# Side-chain swaps in a nanobody against a Rieske domain protein

The surface covered by the binder is mostly loop, with small contributions from strands, and mixes charged, polar and nonpolar side chains. It belongs to a Rieske 2Fe-2S domain-containing protein from a Deltaproteobacteria bacterium, and the binder is a 125-residue nanobody. All structures and outcomes are computed, and none has been checked by experiment.

Target sequence: MRKKSPQQRVKSEDIPEGGMTTTKAGTREILLARVDGKIYAIDNACGHSGYPLHKGTLDGYVVTCGWHDARFDVRSGAVLSPGRDLKPIKRFRVVDADDGTIKIGEEK

Starting nanobody: QVQLVESGGGLVQAGGSLRLACIASGRNTNFDAMAWFRQAPGKEREFVAAILRDADFTYYGESVKGRFTISRDNAKNTVYLQMNRLKPEDTAVYFCAAIRRLDGSILEDYYFDFWGQGTQVTVSS

Predicted complex (target, then binder):
């Protein structure tokens, strides 16, 4: 088992349905969102502008970037708006730790 | 090479249902996504529905949400489009499409590498 860089740990219970927050895993800022009871983790930088996605809006599984209204699926990182310079957002494995916190695993 | 073959199109009365199928064959059919697009005469090709290989996440165009359902049978390399409560506005040629590595918007047809020849759906009033 490889040793991982330290990460900021967030309690799963602190993320309500439809809520978003961030955590850090090494140098990466990660968006955490709860959709239909499940926590998903994606890179917090909007692929279009680098704008922090957590400052946008979440409606169901769709996060809308507050800068140019680019839309992404927070579950898969899929791009849901038109545009040729938008790339799918990197997503990460989410693991519930025994202490009720969220551990961010490898990029998916 | 990859081949996508659509079936299930035809003529149906408004309010009726059809089920389209798209069978994938050839070398390596593990696509990141498969999708349906449609094109009516004189109109641009329009996104209808897509399904991701990961966790079978699904996406729908606004005009078909709640009426159409996309699903997948991996054992048969087949994607289905169940079309309910059909309207004359749904009349179009329906195309199956696939992409190995999705590197752009799932809504945009130009990201999809593989295409079927299409199946005609006609909804009469």
């Amino acid at each position: 088992m490889r040793k991982k860089s330290p990460q900021q740990r967030v309690k799963s219970e602190d993320i309500p349905e439809g809520g978003m927050t961030t955590t850090k895993a090494g140098t990466r800022e990660i968006l955490l969102a709860r959709v239909d009871g499940k926590i998903y983790a994606i890179d917090n930088a909007c692929g279009h502008s680098g704008y922090p996605l957590h400052k946008g809006t979440l409606d169901g599984y769709v996060v809308t970037c507050g800068w140019h209204d680019a839309r992404f699926d927070v579950r898969s990182g899929a791009v849901l708006s038109p545009g040729r310079d938008l790339k799918p957002i990197k997503r990460f494995r989410v693991v519930d730790a025994d202490d009720g916190t969220i551990k961010i695993g490898e990029e998916k | 090479q990859v081949q996508l073959v659509e079936s299930g199109g035809g003529l149906v009365q408004a309010g009726g249902s059809l089920r389209l199928a798209c069978i994938a064959s050839g070398r390596n059919t593990n696509f990141d996504a498969m999708a349906w697009f449609r094109q009516a005469p004189g109109k641009e090709r329009e996104f209808v529905a897509a399904i991701l290989r990961d966790a079978d996440f699904t996406y729908y165009g606004e005009s078909v949400k709640g009426r159409f359902t996309i699903s997948r049978d991996n054992a048969k390399n087949t994607v289905y489009l169940q079309m309910n409560r059909l309207k004359p506005e749904d009349t179009a040629v329906y195309f199956c499409a696939a992409i190995r590595r999705l590197d752009g918007s799932i809504l945009e047809d130009y990201y999809f590498d593989f295409w079927g020849q299409g199946t005609q759906v006609t909804v009469s009033s």

Numbering is sequential along each chain and follows no antibody scheme. Each mutant is made from, and compared with, the best design so far, called the baseline. Swaps always refer to binder residues.

## Gly104→Leu and Ser105→Arg

With these CDR3 swaps in place, the binder is predicted to fall far short of the baseline. Gly104 originally grazes target Val79, Leu86 and Pro88, while Ser105 rests against Val79 and hydrogen-bonds to the Ser81 backbone. The mutant cannot be placed reliably, perhaps because two large side chains crowd this close approach.

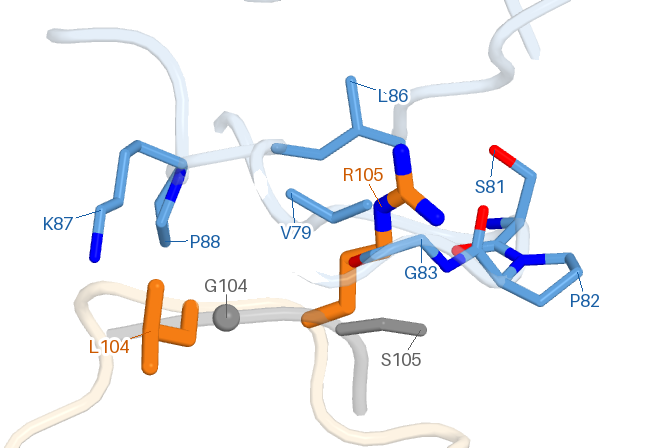
Gly104→Leu and Ser105→Arg overlaid on the earlier pose near target Val79, Ser81 and Leu86, with old side chains gray, new ones orange and target residues blue. The close-ups each come from a single predicted structure, whose polar contacts are dashed; the text goes by what most predictions agree on, which may be fewer bonds.

## Phe57→Tyr and Tyr59→Lys

This CDR2 pair produces much weaker predicted binding. In the baseline, Phe57 lies against target Arg75 and Ser76. Tyr59 contacts target Tyr61, Asp73 and Leu80 and hydrogen-bonds to Asp73 and Ser76. No dependable pose emerges, and although lysine could in principle pair with Asp73, it may be a poor substitute for the ring.

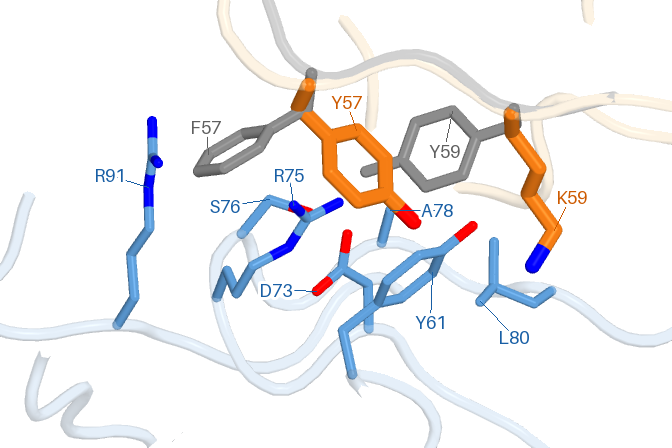
Phe57→Tyr and Tyr59→Lys overlaid on the earlier pose near target Asp73, Arg75 and Ser76.

## Tyr59→Ile

Predicted affinity for Tyr59→Ile is severely compromised, and the binding mode becomes uncertain. This lone swap shows that the tyrosine matters. Isoleucine is hydrophobic but shorter, and it has no hydroxyl to offer target Asp73 and Ser76.

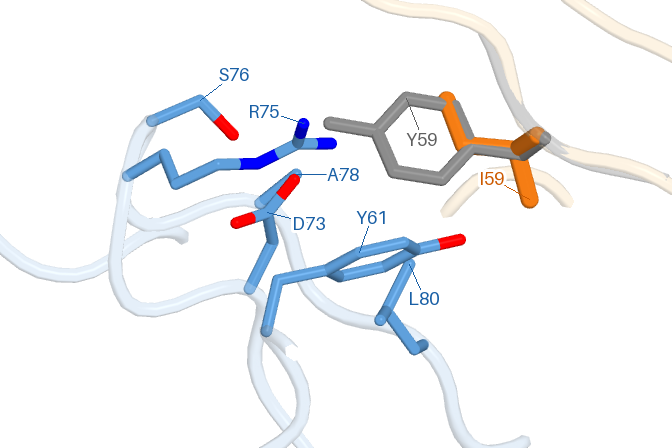
Tyr59→Ile overlaid on the earlier pose near target Asp73, Ser76 and Leu80.

## Gly104→Ser and Leu107→Tyr

If these CDR3 swaps are introduced, the computed verdict is a large impairment. Leu107 normally meets target Leu80, but the mutant has no trustworthy pose. Tyrosine may be too bulky there, or position 104 may not accept even a small side chain.

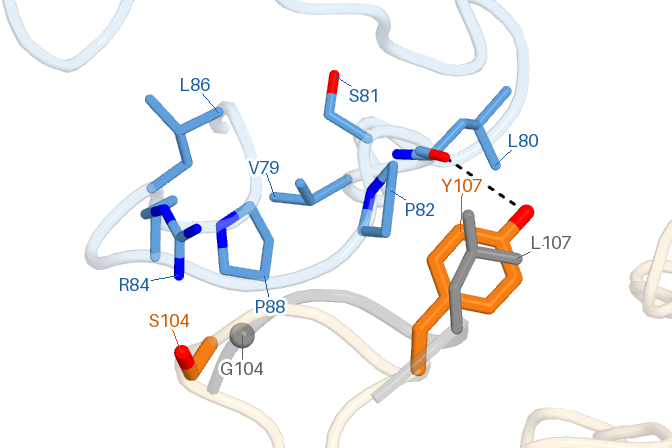
Gly104→Ser and Leu107→Tyr with target Val79, Leu80 and Leu86.

## Asp54→Tyr and Ile106→Ala

Engineered into the baseline, these swaps greatly loosen modelled binding and leave the pose unresolved. Tyrosine cannot keep the salt bridge from Asp54, in CDR2, to target Arg91. Ile106, in CDR3, hydrogen-bonds backbone to backbone with target Val79, which alanine could also do unless the loop changes shape. Either swap could be responsible.

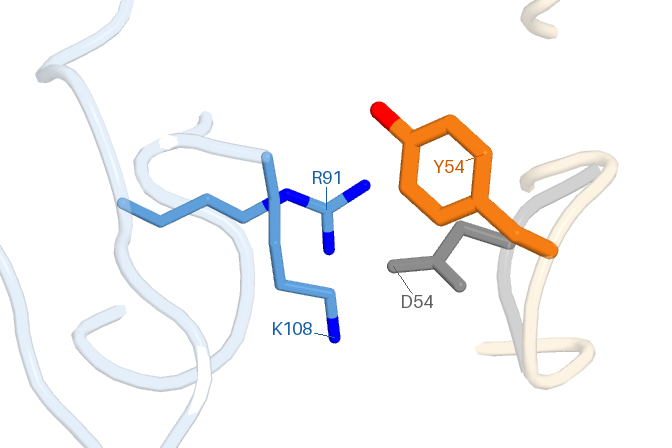
Asp54→Tyr overlaid on the earlier pose near target Arg91 and Lys108.

## Asp54→Ser and Tyr59→His

Compared with the baseline, this mutant shows a large loss of predicted affinity, with no credible placement. Serine lacks the charge to pair with target Arg91. Histidine is aromatic and polar, but probably too short to reproduce tyrosine's bonds to target Asp73 and Ser76.

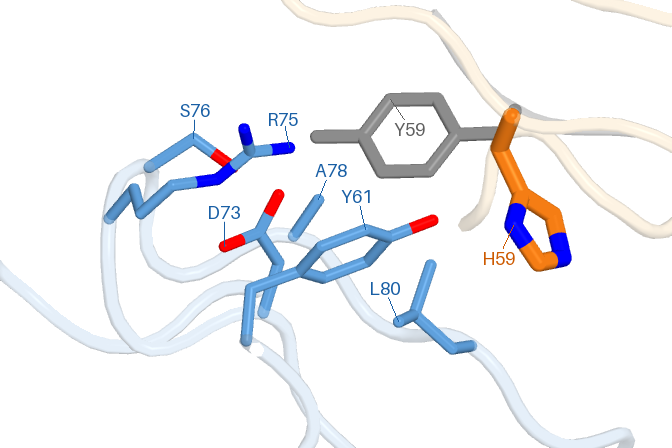
Tyr59→His overlaid on the earlier pose near target Asp73, Ser76 and Leu80.

## Gly104→Val and Leu107→Thr

With both swaps in place, the modelled binder badly underperforms the baseline and finds no settled position. Threonine brings a hydroxyl to the nonpolar contact with target Leu80. Valine adds branching where glycine may be needed for clearance or backbone flexibility.

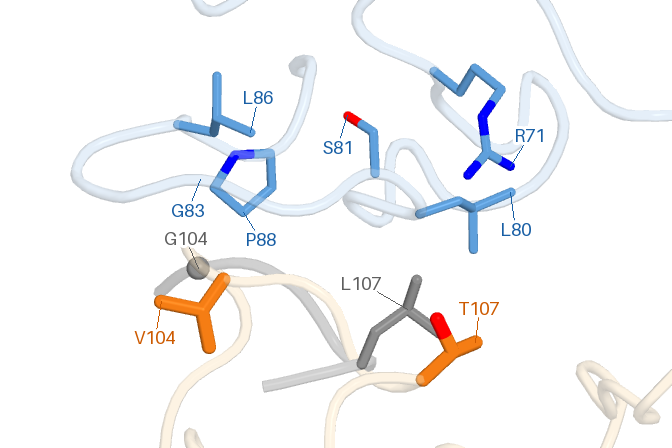
Gly104→Val and Leu107→Thr with target Leu80, Leu86 and Pro88.

## Ala55→Met and Leu107→Val

These swaps produce tighter predicted binding, and the mutant becomes the baseline. Whereas Leu107 meets only target Leu80, Val107 also contacts Ser81 and Pro82, suggesting that a compact nonpolar side chain lets CDR3 sit closer. In CDR2, Ala55 has no persistent contact, and Met55 just brushes target Lys38. Binder Asp103 also gains a backbone hydrogen bond to target Lys87. The contributions of the two swaps cannot be separated.

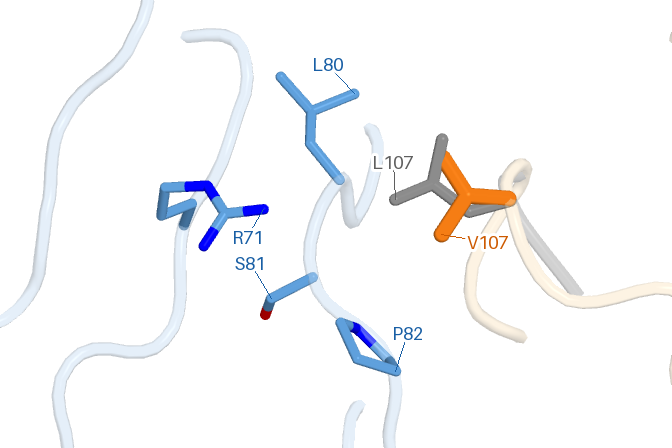
Leu107→Val with target Leu80, Ser81 and Pro82.

## Leu102→Glu and Ser105→Asn

Computed affinity for this CDR3 pair is sharply reduced, and its pose is unreliable. Leu102 only skims target Pro88, a nonpolar neighbour with little to offer glutamate. Ser105 now hydrogen-bonds to the backbones of target Val79 and Ser81, a geometry the longer asparagine may not match.

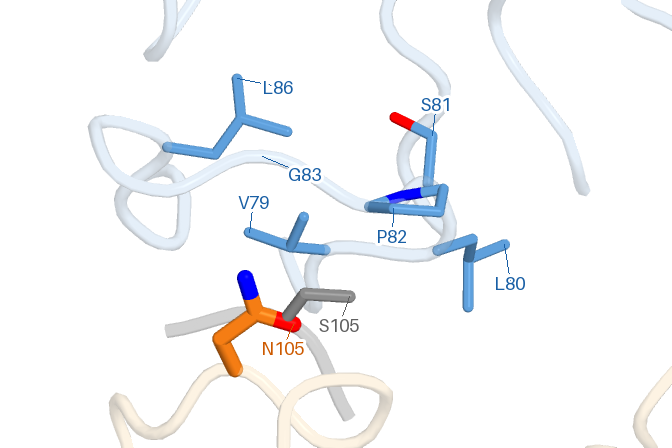
Ser105→Asn with target Val79, Leu80 and Ser81.

## Phe57→Ile

If Phe57→Ile is introduced, the prediction is essentially no change, so the baseline stays. Isoleucine keeps the contact with target Arg75 but not Ser76. Binder Ile106 gains contact with target Leu80, while Tyr59 loses target Tyr61 and Asp103 loses its backbone bond to Lys87. An aromatic ring seems dispensable at position 57.

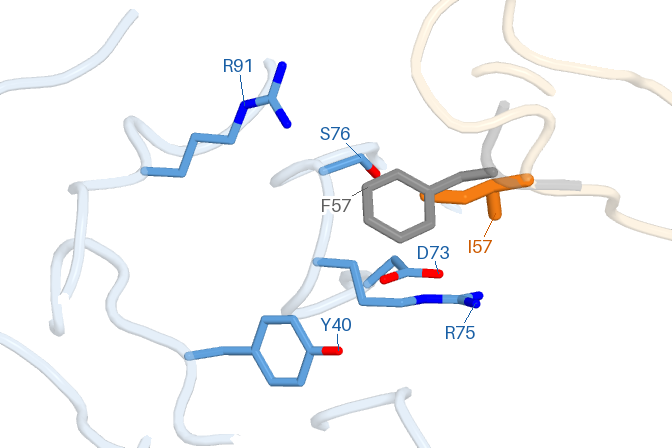
Phe57→Ile with target Arg75, Ser76 and Arg91.

## Thr58→Asn and Ser105→Ala

Engineered into the baseline, these swaps are predicted to loosen binding greatly. Ala105 still touches target Val79 but loses serine's hydrogen bonds to the target backbone. In CDR2, Asn58 gives up threonine's faint contacts with target Tyr61 and Arg75. The Asp54–Arg91 salt bridge, the Tyr59–Tyr61 contact and the Asp103–Lys87 backbone bond (binder residues first) also disappear. The missing serine hydroxyl is a plausible cause, though it is not tested alone.

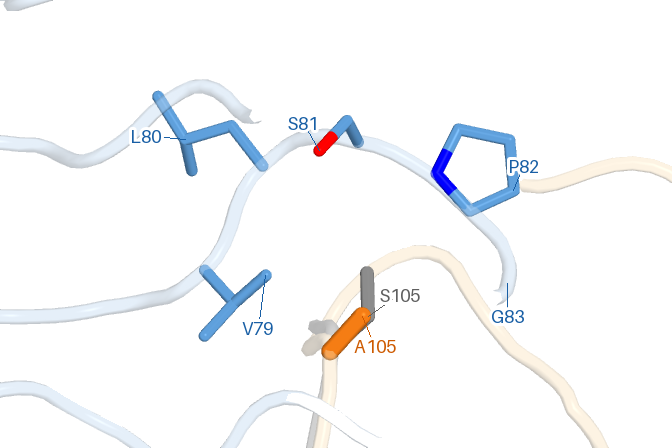
Ser105→Ala with target Val79, Leu80 and Ser81.

## Arg53→Leu and Phe57→Ile

Compared with the baseline, this mutant shows a gain in predicted affinity, and both swaps are carried forward. Phe57→Ile alone is neutral, which points to Arg53→Leu, at least in this pairing. Neither arginine nor leucine at this CDR2 position makes lasting target contact, so the effect is presumably indirect, perhaps through loop shape or reduced positive charge.

Ile57 again retains target Arg75, and binder Met55 now lies against target Ser76 and Arg91. The gain comes despite loss of the Asp54 salt bridge, the Tyr59 contact with target Tyr61 and the Asp103 backbone bond, so none of these appears essential.

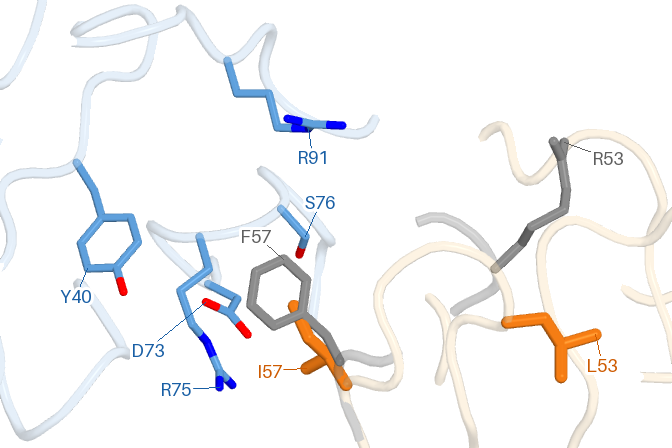
Arg53→Leu and Phe57→Ile with target Arg75, Ser76 and Arg91.

## Ile57→Val and Gly104→Leu

With these swaps in place, the binder is expected to trail the baseline by far, and its placement is doubtful. Valine may reach target Arg75 less well than isoleucine does. Leucine again adds bulk where glycine approaches target Val79, Leu86 and Pro88.

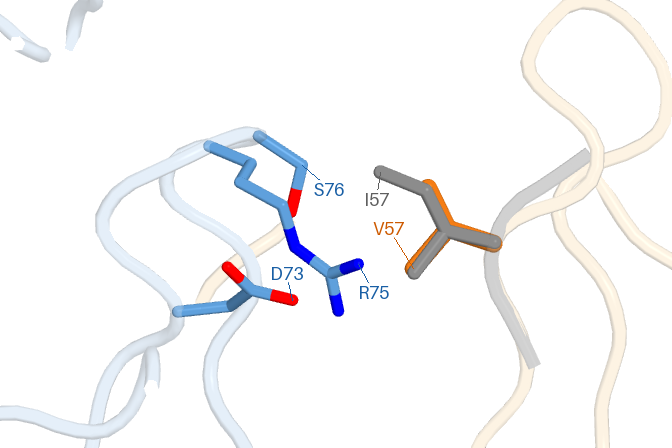
Ile57→Val overlaid on the earlier pose near target Asp73, Arg75 and Ser76.

## Tyr110→Lys

This CDR3 swap produces tighter computed binding and joins the baseline. Tyr110 lies against target Arg84, whereas Lys110 forms a salt bridge with the neighbouring Asp85. Binder Tyr111 also leaves Arg84 and hydrogen-bonds to Asp85, while Glu108 loses its packing against target Gly83. Pairing with the acidic side chain apparently outweighs these losses.

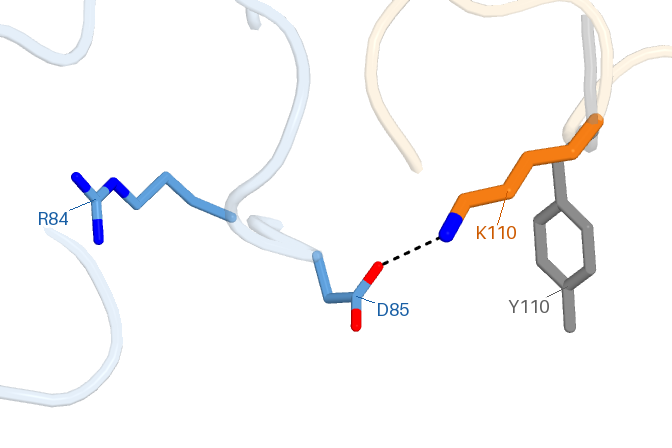
Tyr110→Lys with target Arg84 and Asp85.

## Ile57→Leu and Tyr59→Asn

Predicted affinity for this pair is heavily compromised, and no convincing pose results. Leucine changes the branching next to target Arg75. Asparagine can hydrogen-bond, but lacks tyrosine's reach toward target Asp73 and Ser76 and its broad face for Leu80. Earlier results make position 59 the likelier cause.

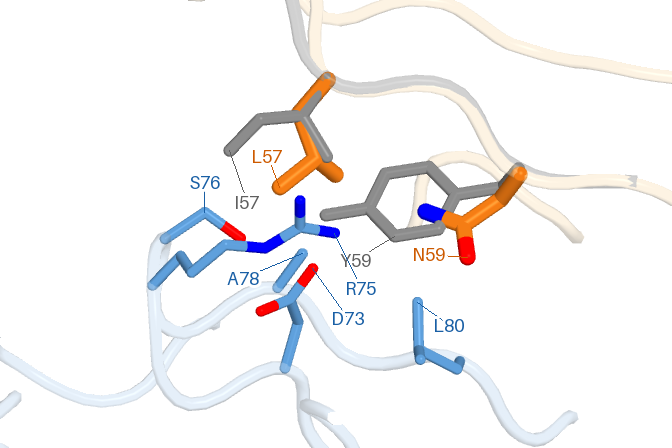
Ile57→Leu and Tyr59→Asn overlaid on the earlier pose near target Asp73, Arg75 and Leu80.

## Leu52→Arg

If Leu52→Arg is introduced in CDR2, the modelled verdict is severe impairment. Leu52 lightly contacts target Ser76 and Ala78. Arginine puts a positive charge close to target Arg91, and repulsion probably explains the loss.

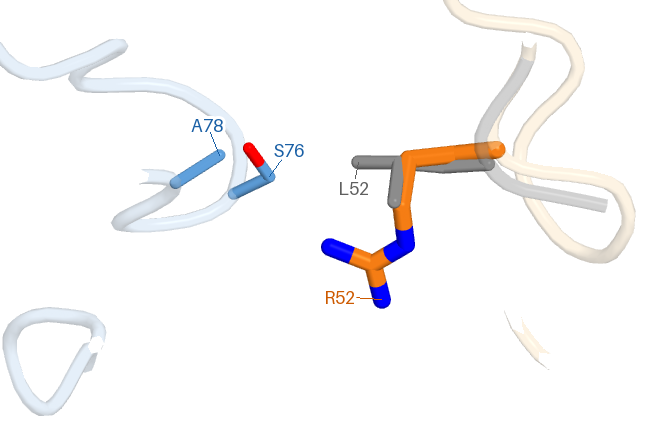
Leu52→Arg with target Ser76 and Ala78.

## The resulting design

The best design carries Arg53→Leu, Ala55→Met, Phe57→Ile, Leu107→Val and Tyr110→Lys. It is predicted to bind far better than the starting nanobody, with a confidently modelled interface.

Final sequence: QVQLVESGGGLVQAGGSLRLACIASGRNTNFDAMAWFRQAPGKEREFVAAILLDMDITYYGESVKGRFTISRDNAKNTVYLQMNRLKPEDTAVYFCAAIRRLDGSIVEDKYFDFWGQGTQVTVSS

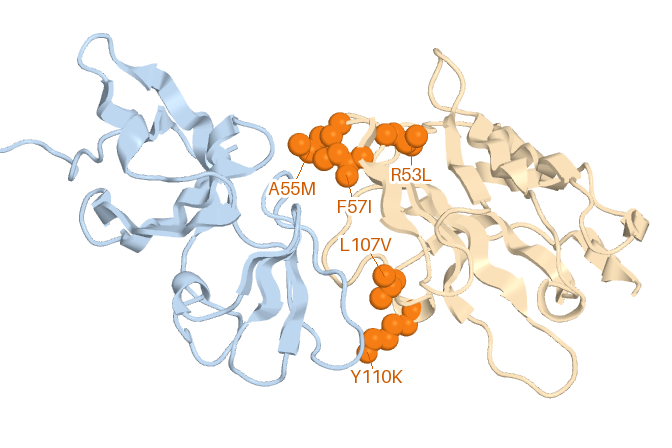
The final complex, with the target pale blue, the binder pale orange and side chains that differ from the start as orange spheres.

## What the predictions favor

In CDR2, the predictions favor tyrosine at position 59, with its hydroxyl bonded to target Asp73 and Ser76 and its ring near Leu80. Nonpolar residues suit the nearby positions: isoleucine or phenylalanine at 57 against target Arg75, methionine at 55 against Ser76 and Arg91, and leucine at 52 and 53.

In CDR3, they favor a close fit along the target backbone. Ser105 bonds to target Val79 and Ser81, the Ile106 backbone pairs with Val79, and compact Val107 covers Leu80 to Pro82. Polar contacts flank this stretch, with binder Asp103 meeting target Lys87, Glu108 bonding to the Gly83 backbone, and Lys110 and Tyr111 engaging Asp85.

The predictions argue against replacing Tyr59 or placing positive charge near target Arg91. Gly104 and Ser105 are also best kept: every mutant that alters them fares far worse, although each carries a second swap.